How does a small protein grip a helix whose greasy side chains are interspersed with charged and polar ones? That is the problem posed by this site on a MazG-like nucleotide pyrophosphohydrolase from Caudoviricetes. A binder has to cover methionine, isoleucine and leucine while accommodating the lysines, glutamates and histidines around them.

The target sequence: MSVFTDVQKFHDAAEVERPSGPVVHPIPYGVSAHQAKMVAIHLELAATSAFHASKSSPDSVALRRIRLMVEELHETIDAMIKGDLPKIADGLADCGVVNAGTADEYGIDLDAVHALVQDANMAKANPETGKFDKDPAGKIIKPEGWTAPDAAIAELVGVAA

The starting design, a helical minibinder of 75 residues: GYNFSEVELEELLTDEGAYQFAKALRKAAKAGDMEKLRAAYDRVDQAVEKYSGDPEYAEIVAILKIIRDVTKGLL

Predicted complex (target, then binder):
């Protein structure tokens, strides 16, 4: 099972509607031009700072991974703001590649961590309906006895500790 | 392209002007162009100093202060 199909299962249980095909702006869009420009400005600055930090410490794997993650996120969100659907699709795929590359260089088994997160997320489902229960604000209610994956993830990645 | 010393200070008070400034800053940083980076610092500092006491521009001036701080860190 892919991360994407697992997220689709999560969205089905959450009753999140999906478009029948690709859309430039999911409904409701709700982003003002001012909000979009403020986000874009901060992403430009974050990308500048990340590039500078990595260049100033060229032997640092961590700074290089930080830079790559910030740059790809910036490009993807810029495409979302501009409504450039091919670039949104490419950017989303590249964010995934960069994310996995960071996990690999940190020695993290990302597939195993994903499985723990997915199991915890799907464990929120009401066993009677297969759907998540929601509060009045639309936030998913955690059933009694539900546990966050934090301890399992810590054990998985902190085995040496 | 972008000339930091010639951008109108009032243009930096607009969302688009600040955005174009930030984009140009990133390009200058990637190029390692210290003369452009110093010009960028001086120009954004001028805008902050001129408008920091004007409540009409408080939100955008806060953004320009962040741009100034990031630019200073590149020098």
């Amino acid at each position: 099972m892919s991360v994407f199909t697992d997220v689709q299962k999560f969205h089905d249980a959450a009753e999140v509607e999906r478009p029948s095909g690709p859309v430039v702006h999911p409904i409701p869009y709700g982003v003002s031009a001012h909000q979009a420009k403020m986000v874009a400005i901060h992403l430009e600055l974050a990308a500048t700072s990340a590039f500078h930090a990595s260049k100033s410490s060229p032997d640092s794997v961590a700074l290089r991974r930080i830079r790559l993650m910030v740059e790809e996120l910036h490009e993807t969100i810029d495409a979302m703001i501009k409504g450039d659907l091919p670039k949104i699709a490419d950017g989303l795929a590249d964010c995934g590649v960069v994310n996995a590359g960071t996990a690999d260089e940190y020695g993290i088994d990302l597939d195993a961590v994903h499985a723990l997160v997915q199991d915890a997320n799907m464990a929120k489902a009401n066993p009677e309906t297969g759907k998540f229960d929601k509060d009045p604000a639309g936030k998913i209610i955690k059933p009694e006895g539900w546990t966050a994956p934090d301890a399992a993830i810590a054990e998985l990645v902190g085995v040496a500790a | 392209g972008y000339n930091f010393s010639e951008v109108e200070l009032e243009e930096l008070l607009t969302d688009e002007g600040a955005y174009q400034f930030a984009k140009a800053l990133r390009k200058a940083a990637k190029a390692g162009d210290m003369e452009k980076l110093r010009a960028a610092y001086d120009r954004v500092d001028q805008a902050v100093e001129k408008y920091s006491g004007d409540p009409e521009y408080a939100e955008i001036v806060a953004i320009l202060k962040i741009i100034r701080d990031v630019t200073k860190g590149l020098l």

All structures here are computed, and each mutation's effect is inferred from the modelled interface rather than measured. Every candidate is built on the best design so far, called the reference, and compared with it. Mutations are always in the binder, which meets the target through its second and fourth helices.

The first candidate combines Gly32→Gln, in a loop that grazes target Lys55, with Glu59→Leu, at a fourth-helix residue that hydrogen-bonds to target His34. Predicted affinity decreases sharply, and no reliable binding arrangement emerges. Leucine cannot make that hydrogen bond, and the loop may need glycine's flexibility, so either change could be responsible.

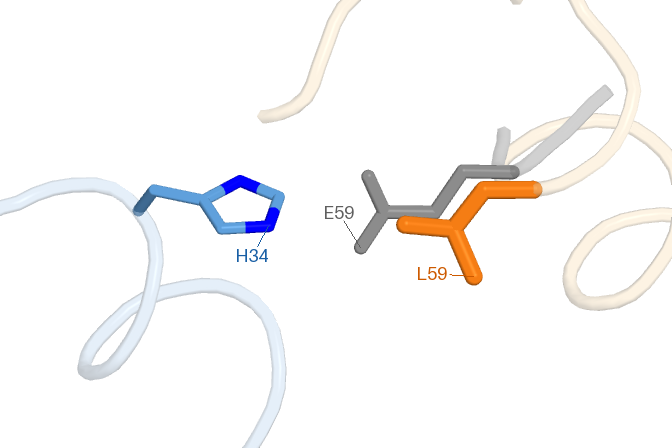
Glu59→Leu beside target His34, with the old side chain in gray, the new one in orange and target residues in blue. In every panel, a dashed line is a polar contact in that particular model; the text counts only contacts that most of the models share.

Next come Asp15→Gly and Ile67→Thr. Asp15, on the second helix, hydrogen-bonds to target His34 and rests against Lys37 and Met38, while Ile67, on the fourth, touches target Leu45. Predicted affinity is essentially unchanged, and the reference stays. Glycine keeps only faint contact, but threonine still meets target Leu45, now joined by binder Ile66 as binder Val70 shifts to target Thr48. This repacking may offset the loss.

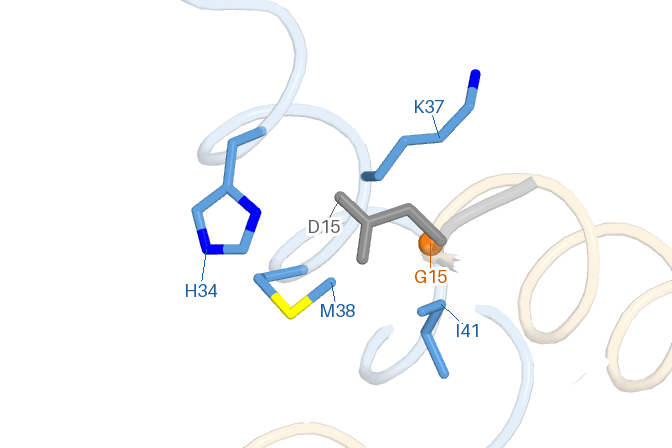
Asp15→Gly with target His34, Lys37, Met38 and Ile41.

Glu59→Asp shortens the partner of target His34, and Val70→His replaces a fourth-helix residue lying against target Leu45. The pair decreases predicted affinity and leaves the binder's placement uncertain. Aspartate may fall short of the histidine, or a polar ring may fit poorly beside the leucine.

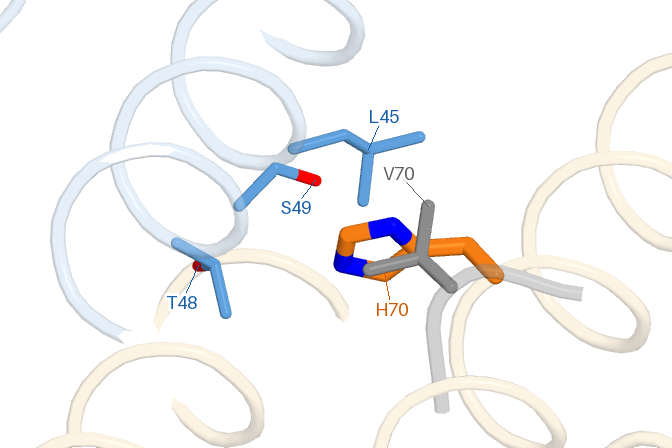
Val70→His near target Leu45, Thr48 and Ser49.

Ala22→Lys lengthens a second-helix residue that sits against target Glu44, while Val70→Thr adds a hydroxyl beside target Leu45. A large decrease in predicted affinity follows, with no dependable model of the complex. Lysine may lack room despite the opposite charge nearby, or position 70 may need to stay nonpolar.

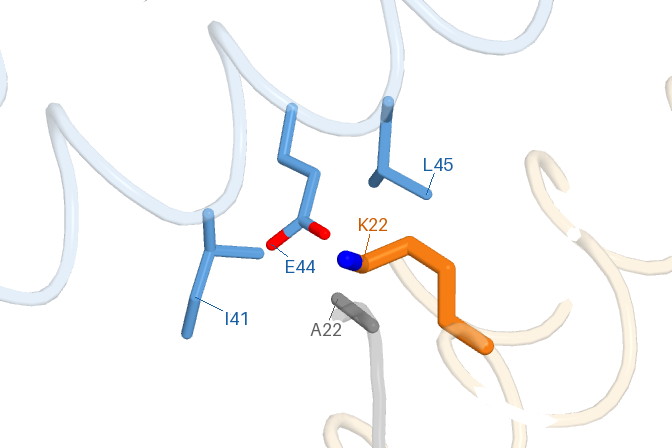
Ala22→Lys with target Ile41, Glu44 and Leu45.

Another candidate pairs Lys30→Tyr with Gly73→Asn. Lys30, on the second helix, leans on target Phe51, and Gly73, on the fourth, makes a backbone hydrogen bond to target His52. Predicted affinity increases, and both mutations enter the reference.

Tyr30 keeps the contact with target Phe51 and adds a hydrogen bond to target Glu71, whereas Asn73 only brushes target His52. Binder Arg26 moves its salt bridge from target Glu71 to Glu44 and settles against target His74. Tyrosine plausibly helps by offering a ring to an aromatic neighbor and a hydroxyl to an acidic one, though its effect is not isolated.

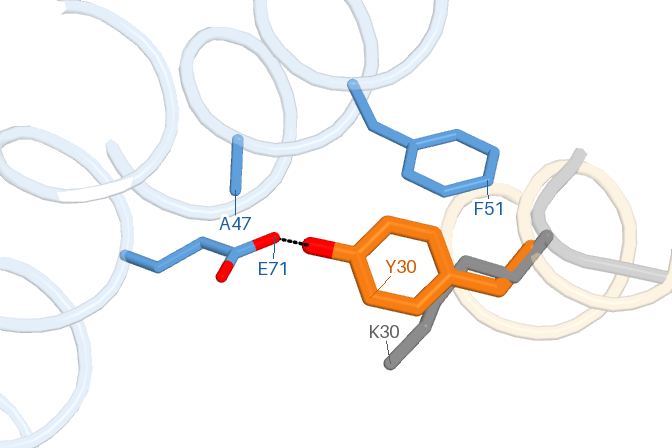
Lys30→Tyr among target Ala47, Phe51 and Glu71.

Tyr30→Glu then replaces that partner of target Phe51 and Glu71, and Val70→Phe enlarges a residue now touching target Leu45 and Thr48. Predicted affinity decreases steeply, and the binder cannot be placed with confidence. Repulsion between glutamates and crowding by phenylalanine are both reasonable suspects.

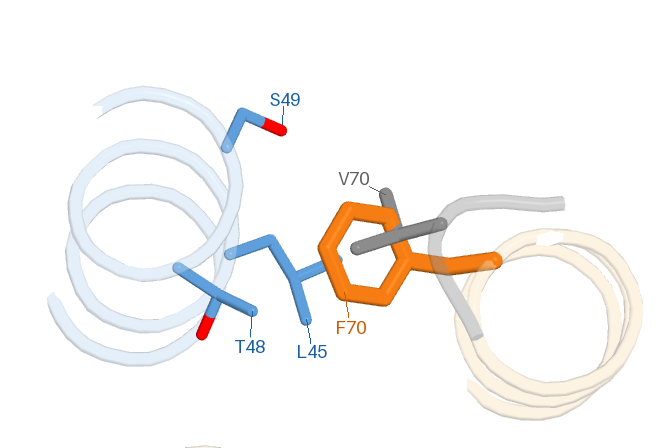
Val70→Phe beside target Leu45, Thr48 and Ser49.

Tyr19→Gln comes with Ile63→Ser. From the second helix, Tyr19 lies across target Lys37, Ala40, Ile41 and Glu44; from the fourth, Ile63 covers target Met38 and Ile41. The result is a large decrease in predicted affinity, without a trustworthy structure. Smaller polar side chains probably leave the hydrophobic surface around target Ile41 poorly covered.

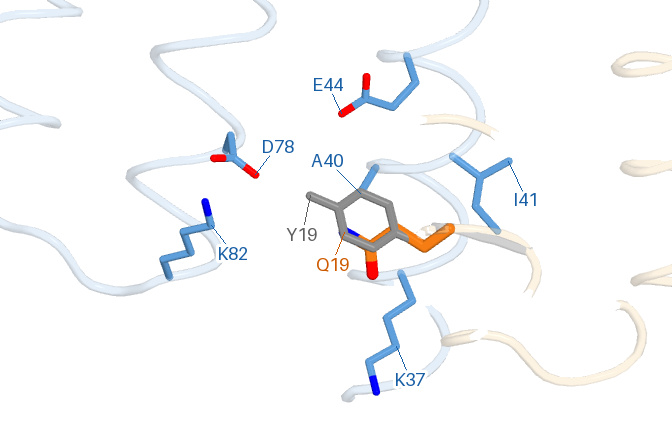
Tyr19→Gln with target Lys37, Ala40, Ile41 and Glu44.

Tyr19→Trp puts a larger ring on that same patch, and Leu74→Phe changes the fourth-helix contact with target Thr48 and His52. Predicted affinity decreases. Tryptophan reaches target Lys82 but gives up Glu44, while phenylalanine keeps leucine's partners and adds target Phe51. The contacts do not clearly explain the decline, a reminder that touching more residues need not mean fitting better.

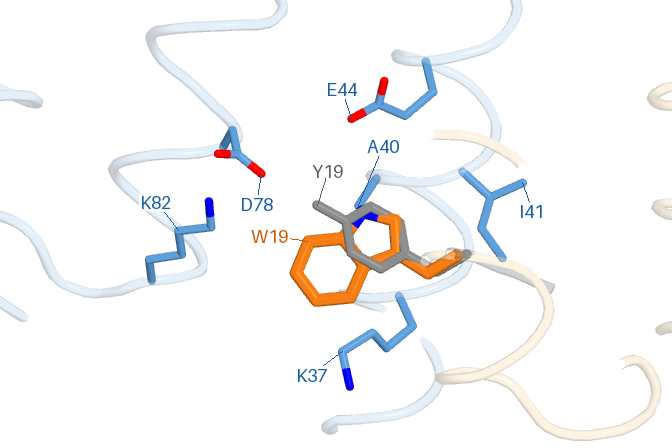
Tyr19→Trp with target Lys37, Ala40, Ile41, Glu44 and Lys82.

Leu25→Met alters a second-helix residue that skims target Leu45, alongside Glu59→Trp at the hydrogen bond to target His34. Together they decrease predicted affinity. Methionine meets target Thr48 and tryptophan lies on target His34 and Met38, but the hydrogen bond from position 59 disappears, as does the one between binder Tyr30 and target Glu71. The added packing may not repay those polar losses.

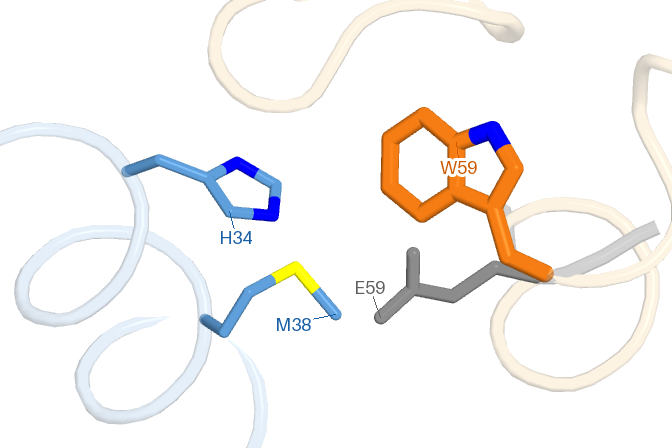
Glu59→Trp next to target His34 and Met38.

In the next pair, Glu16→Lys reverses the charge of a second-helix residue salt-bridged to target Lys37, and Ile67→Leu reshapes a contact with target Leu45. Predicted affinity decreases greatly. Leu67 retains its partner, but Lys16 hardly reaches the target lysine. Trading attraction for repulsion is a likely cause, although the altered branching at 67 may contribute.

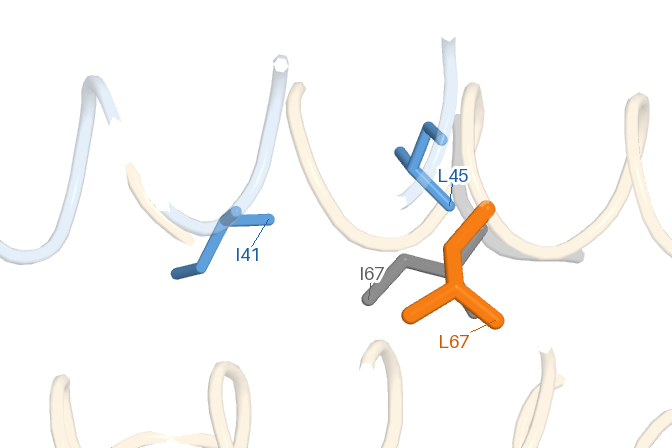
Ile67→Leu beside target Ile41 and Leu45.

Ala29→Val enlarges a second-helix residue just within reach of target Thr48 and Phe51, while Leu74→Asp replaces the side chain resting on target Thr48 and His52. There is a steep decrease in predicted affinity, and the complex is too uncertain to interpret. Burying a charge where leucine sat could be costly, but valine's share is unknown.

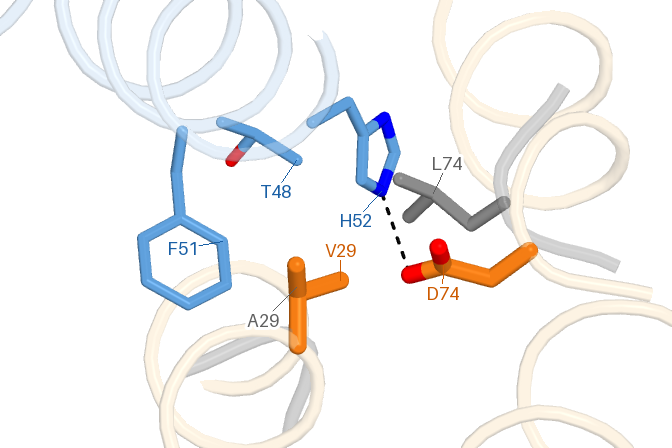
Ala29→Val and Leu74→Asp with target Thr48, Phe51 and His52.

Asp15→Glu extends the residue by target His34, Lys37 and Met38, and Ala22→Met extends the one against target Glu44. Predicted affinity decreases sharply, with no convincing docked arrangement. As with the earlier lysine, a long side chain at 22 may hold the helices apart, though the longer acid could also matter.

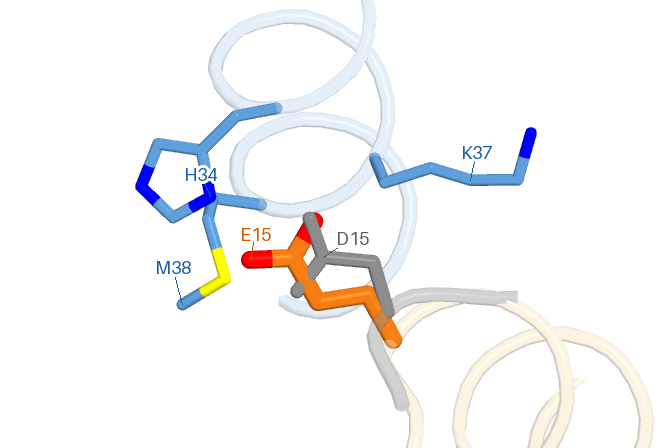
Asp15→Glu near target His34, Lys37 and Met38.

Val44→Ile changes a residue in the binder's third helix with no persistent target contact, and Ile63→Val trims the one covering target Met38 and Ile41. This candidate increases predicted affinity and becomes the reference. Ile44 still has no steady partner on the target, and Val63 keeps only target Ile41. The contacts do not explain the gain; better internal packing or a closer fit between helices is possible.

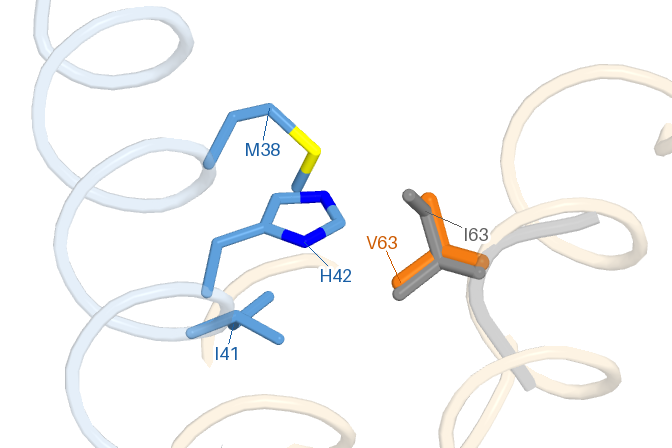
Ile63→Val with target Met38, Ile41 and His42.

Asp15→Asn neutralizes the hydrogen-bond partner of target His34, while Tyr19→Ser removes the ring spanning target Lys37, Ala40, Ile41 and Glu44. Predicted affinity decreases by a wide margin, and the binder finds no well-defined position. The outcome echoes the glutamine candidate and suggests that position 19 needs a broad side chain, although neither tests it alone.

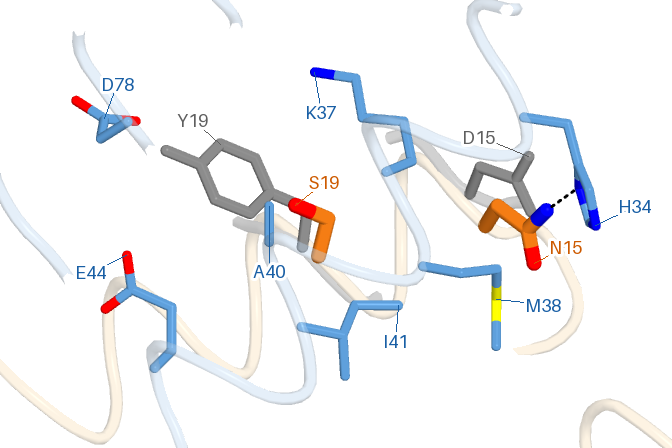
Asp15→Asn and Tyr19→Ser with target His34, Lys37, Met38, Ala40, Ile41 and Glu44.

Two fourth-helix neighbors change in Ile66→Met and Ile67→Tyr. Ile66 lightly touches target His42 and Leu45, and Ile67 sits against that leucine. The decrease in predicted affinity is large. Methionine stays peripheral, while tyrosine contacts target Ile41 and Leu45 and hydrogen-bonds to their backbone. Meanwhile, binder Tyr19 and Arg26 lose their packing against target Glu44, hinting that the bulky ring displaces the second helix.

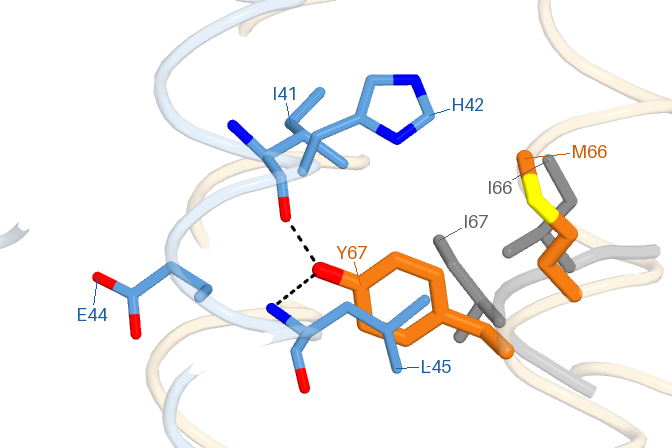
Ile66→Met and Ile67→Tyr with target Ile41, His42, Glu44 and Leu45.

Ala29→Thr and Ile66→Leu modify two marginal contacts, the first near target Thr48 and Phe51, the second near target His42 and Leu45. Predicted affinity increases, so both are carried forward. Thr29 now rests on target Thr48 and Leu66 on target Leu45. Filling these small gaps seems to outweigh the loss of a backbone hydrogen bond between binder Asn73 and target His52.

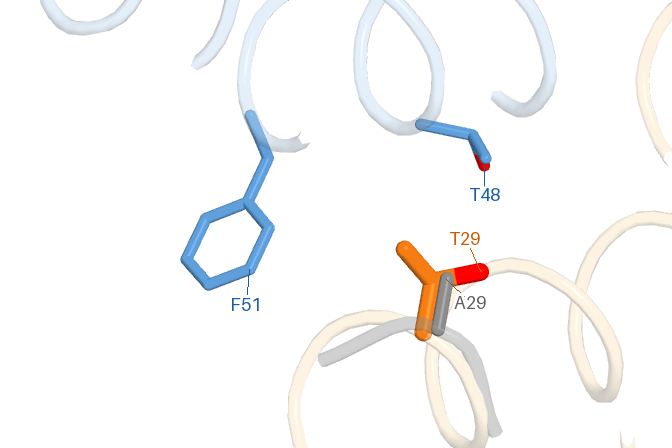
Ala29→Thr beside target Thr48 and Phe51.

Tyr30→Lys and Leu66→Ile restore starting residues where tyrosine engages target Phe51 and Glu71 and leucine meets target Leu45. With these reversions, predicted affinity decreases. Lysine keeps the packing but loses the hydrogen bond, isoleucine makes only glancing contact, and binder Arg26 gives up its salt bridge to target Glu44. This supports the earlier interpretations without separating the two positions.

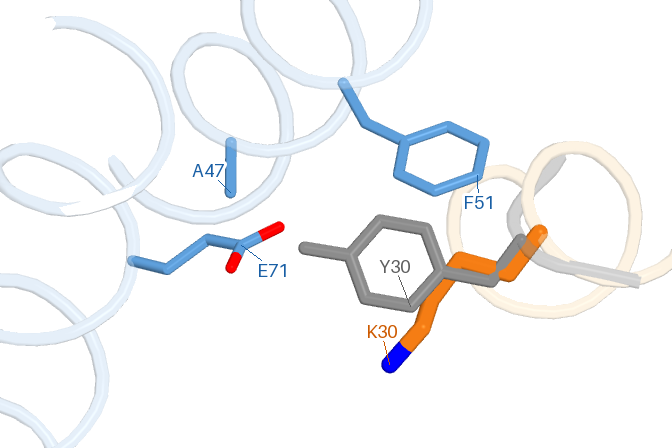
Tyr30→Lys among target Ala47, Phe51 and Glu71.

Asp15→Ser shrinks the residue against target His34, Lys37 and Met38, and Leu74→Lys puts a charge at the contact with target Thr48 and His52. Predicted affinity decreases heavily. Serine retains only target Lys37, and lysine only target His52, so the interface probably loosens at both ends.

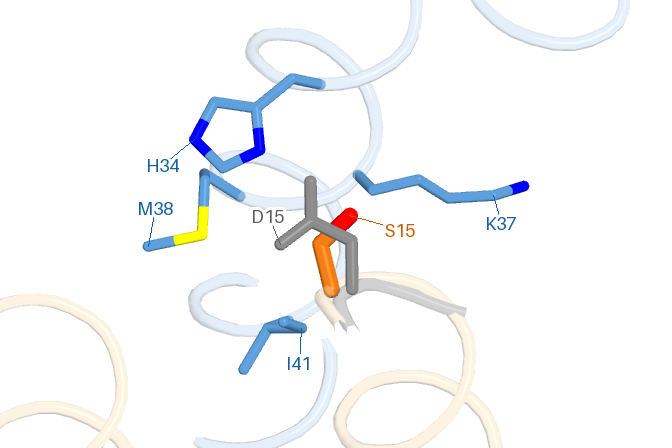
Asp15→Ser with target His34, Lys37, Met38 and Ile41.

The same Asp15→Ser is also paired with Val70→Ile, which enlarges a residue touching target Leu45. Predicted affinity decreases, though less severely. Serine again holds only target Lys37, and isoleucine stays on target Leu45. Lost contacts at 15 or crowding at 70 could be responsible, and the comparison suggests that Lys74 is harder to accommodate than Ile70.

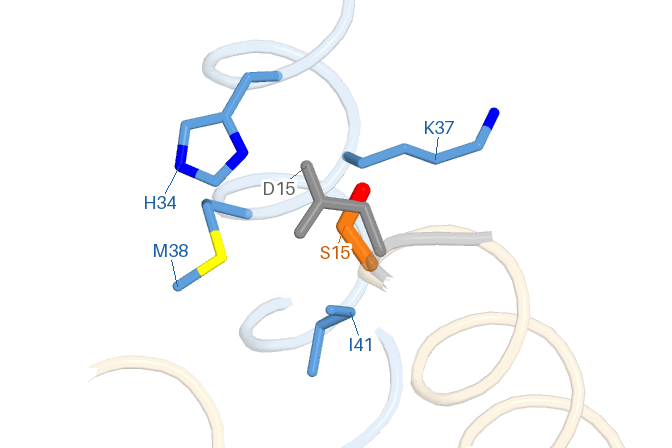
Asp15→Ser beside target His34, Lys37, Met38 and Ile41.

The best design overall is the reference carrying Ala29→Thr, Lys30→Tyr, Val44→Ile, Ile63→Val, Ile66→Leu and Gly73→Asn. Its predicted affinity is far above that of the starting design, and its interface is modelled with confidence.

Its sequence: GYNFSEVELEELLTDEGAYQFAKALRKATYAGDMEKLRAAYDRIDQAVEKYSGDPEYAEIVAVLKLIRDVTKNLL

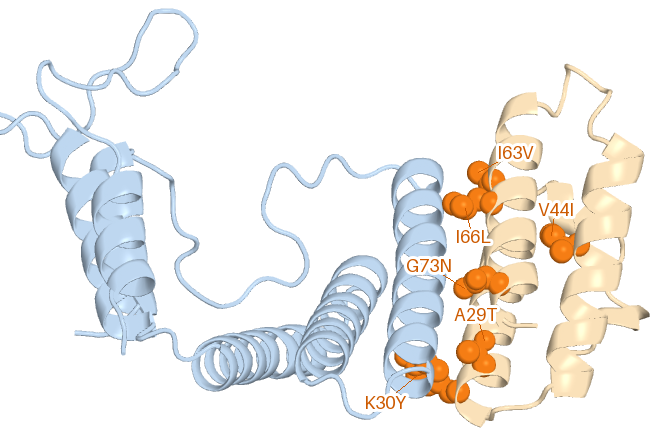
The final complex, with the target in pale blue, the binder in pale orange and side chains that differ from the start as orange spheres.

Against this target, the predictions favor modestly sized aliphatic side chains along the binder's fourth helix. Val63 covers target Ile41; Leu66, Ile67 and Val70 surround target Leu45; and Leu74 lies on target Thr48 and His52. Candidates with rings at 67, 70 or 74, or a charge at 74, all lose predicted affinity, while compact threonine at 67 is tolerated in one pairing.

On the second helix, they favor mixed chemistry: a broad tyrosine at 19 over target Lys37 and Ile41, a small alanine at 22, threonine at 29 against target Thr48, and tyrosine at 30 serving both target Phe51 and Glu71. Binder Glu16 and Arg26 supply opposite charges for target Lys37 and Glu44. Binder Asp15 hydrogen-bonds to target His34, though the glycine candidate suggests it is not indispensable, and no candidate replacing binder Glu59 improves on its reference.

Because the mutations come in pairs, these preferences remain inferences. Taken together, the predictions favor keeping the charge pairs and both interface tyrosines, closing gaps with small adjustments, and avoiding extra bulk where the helices already meet.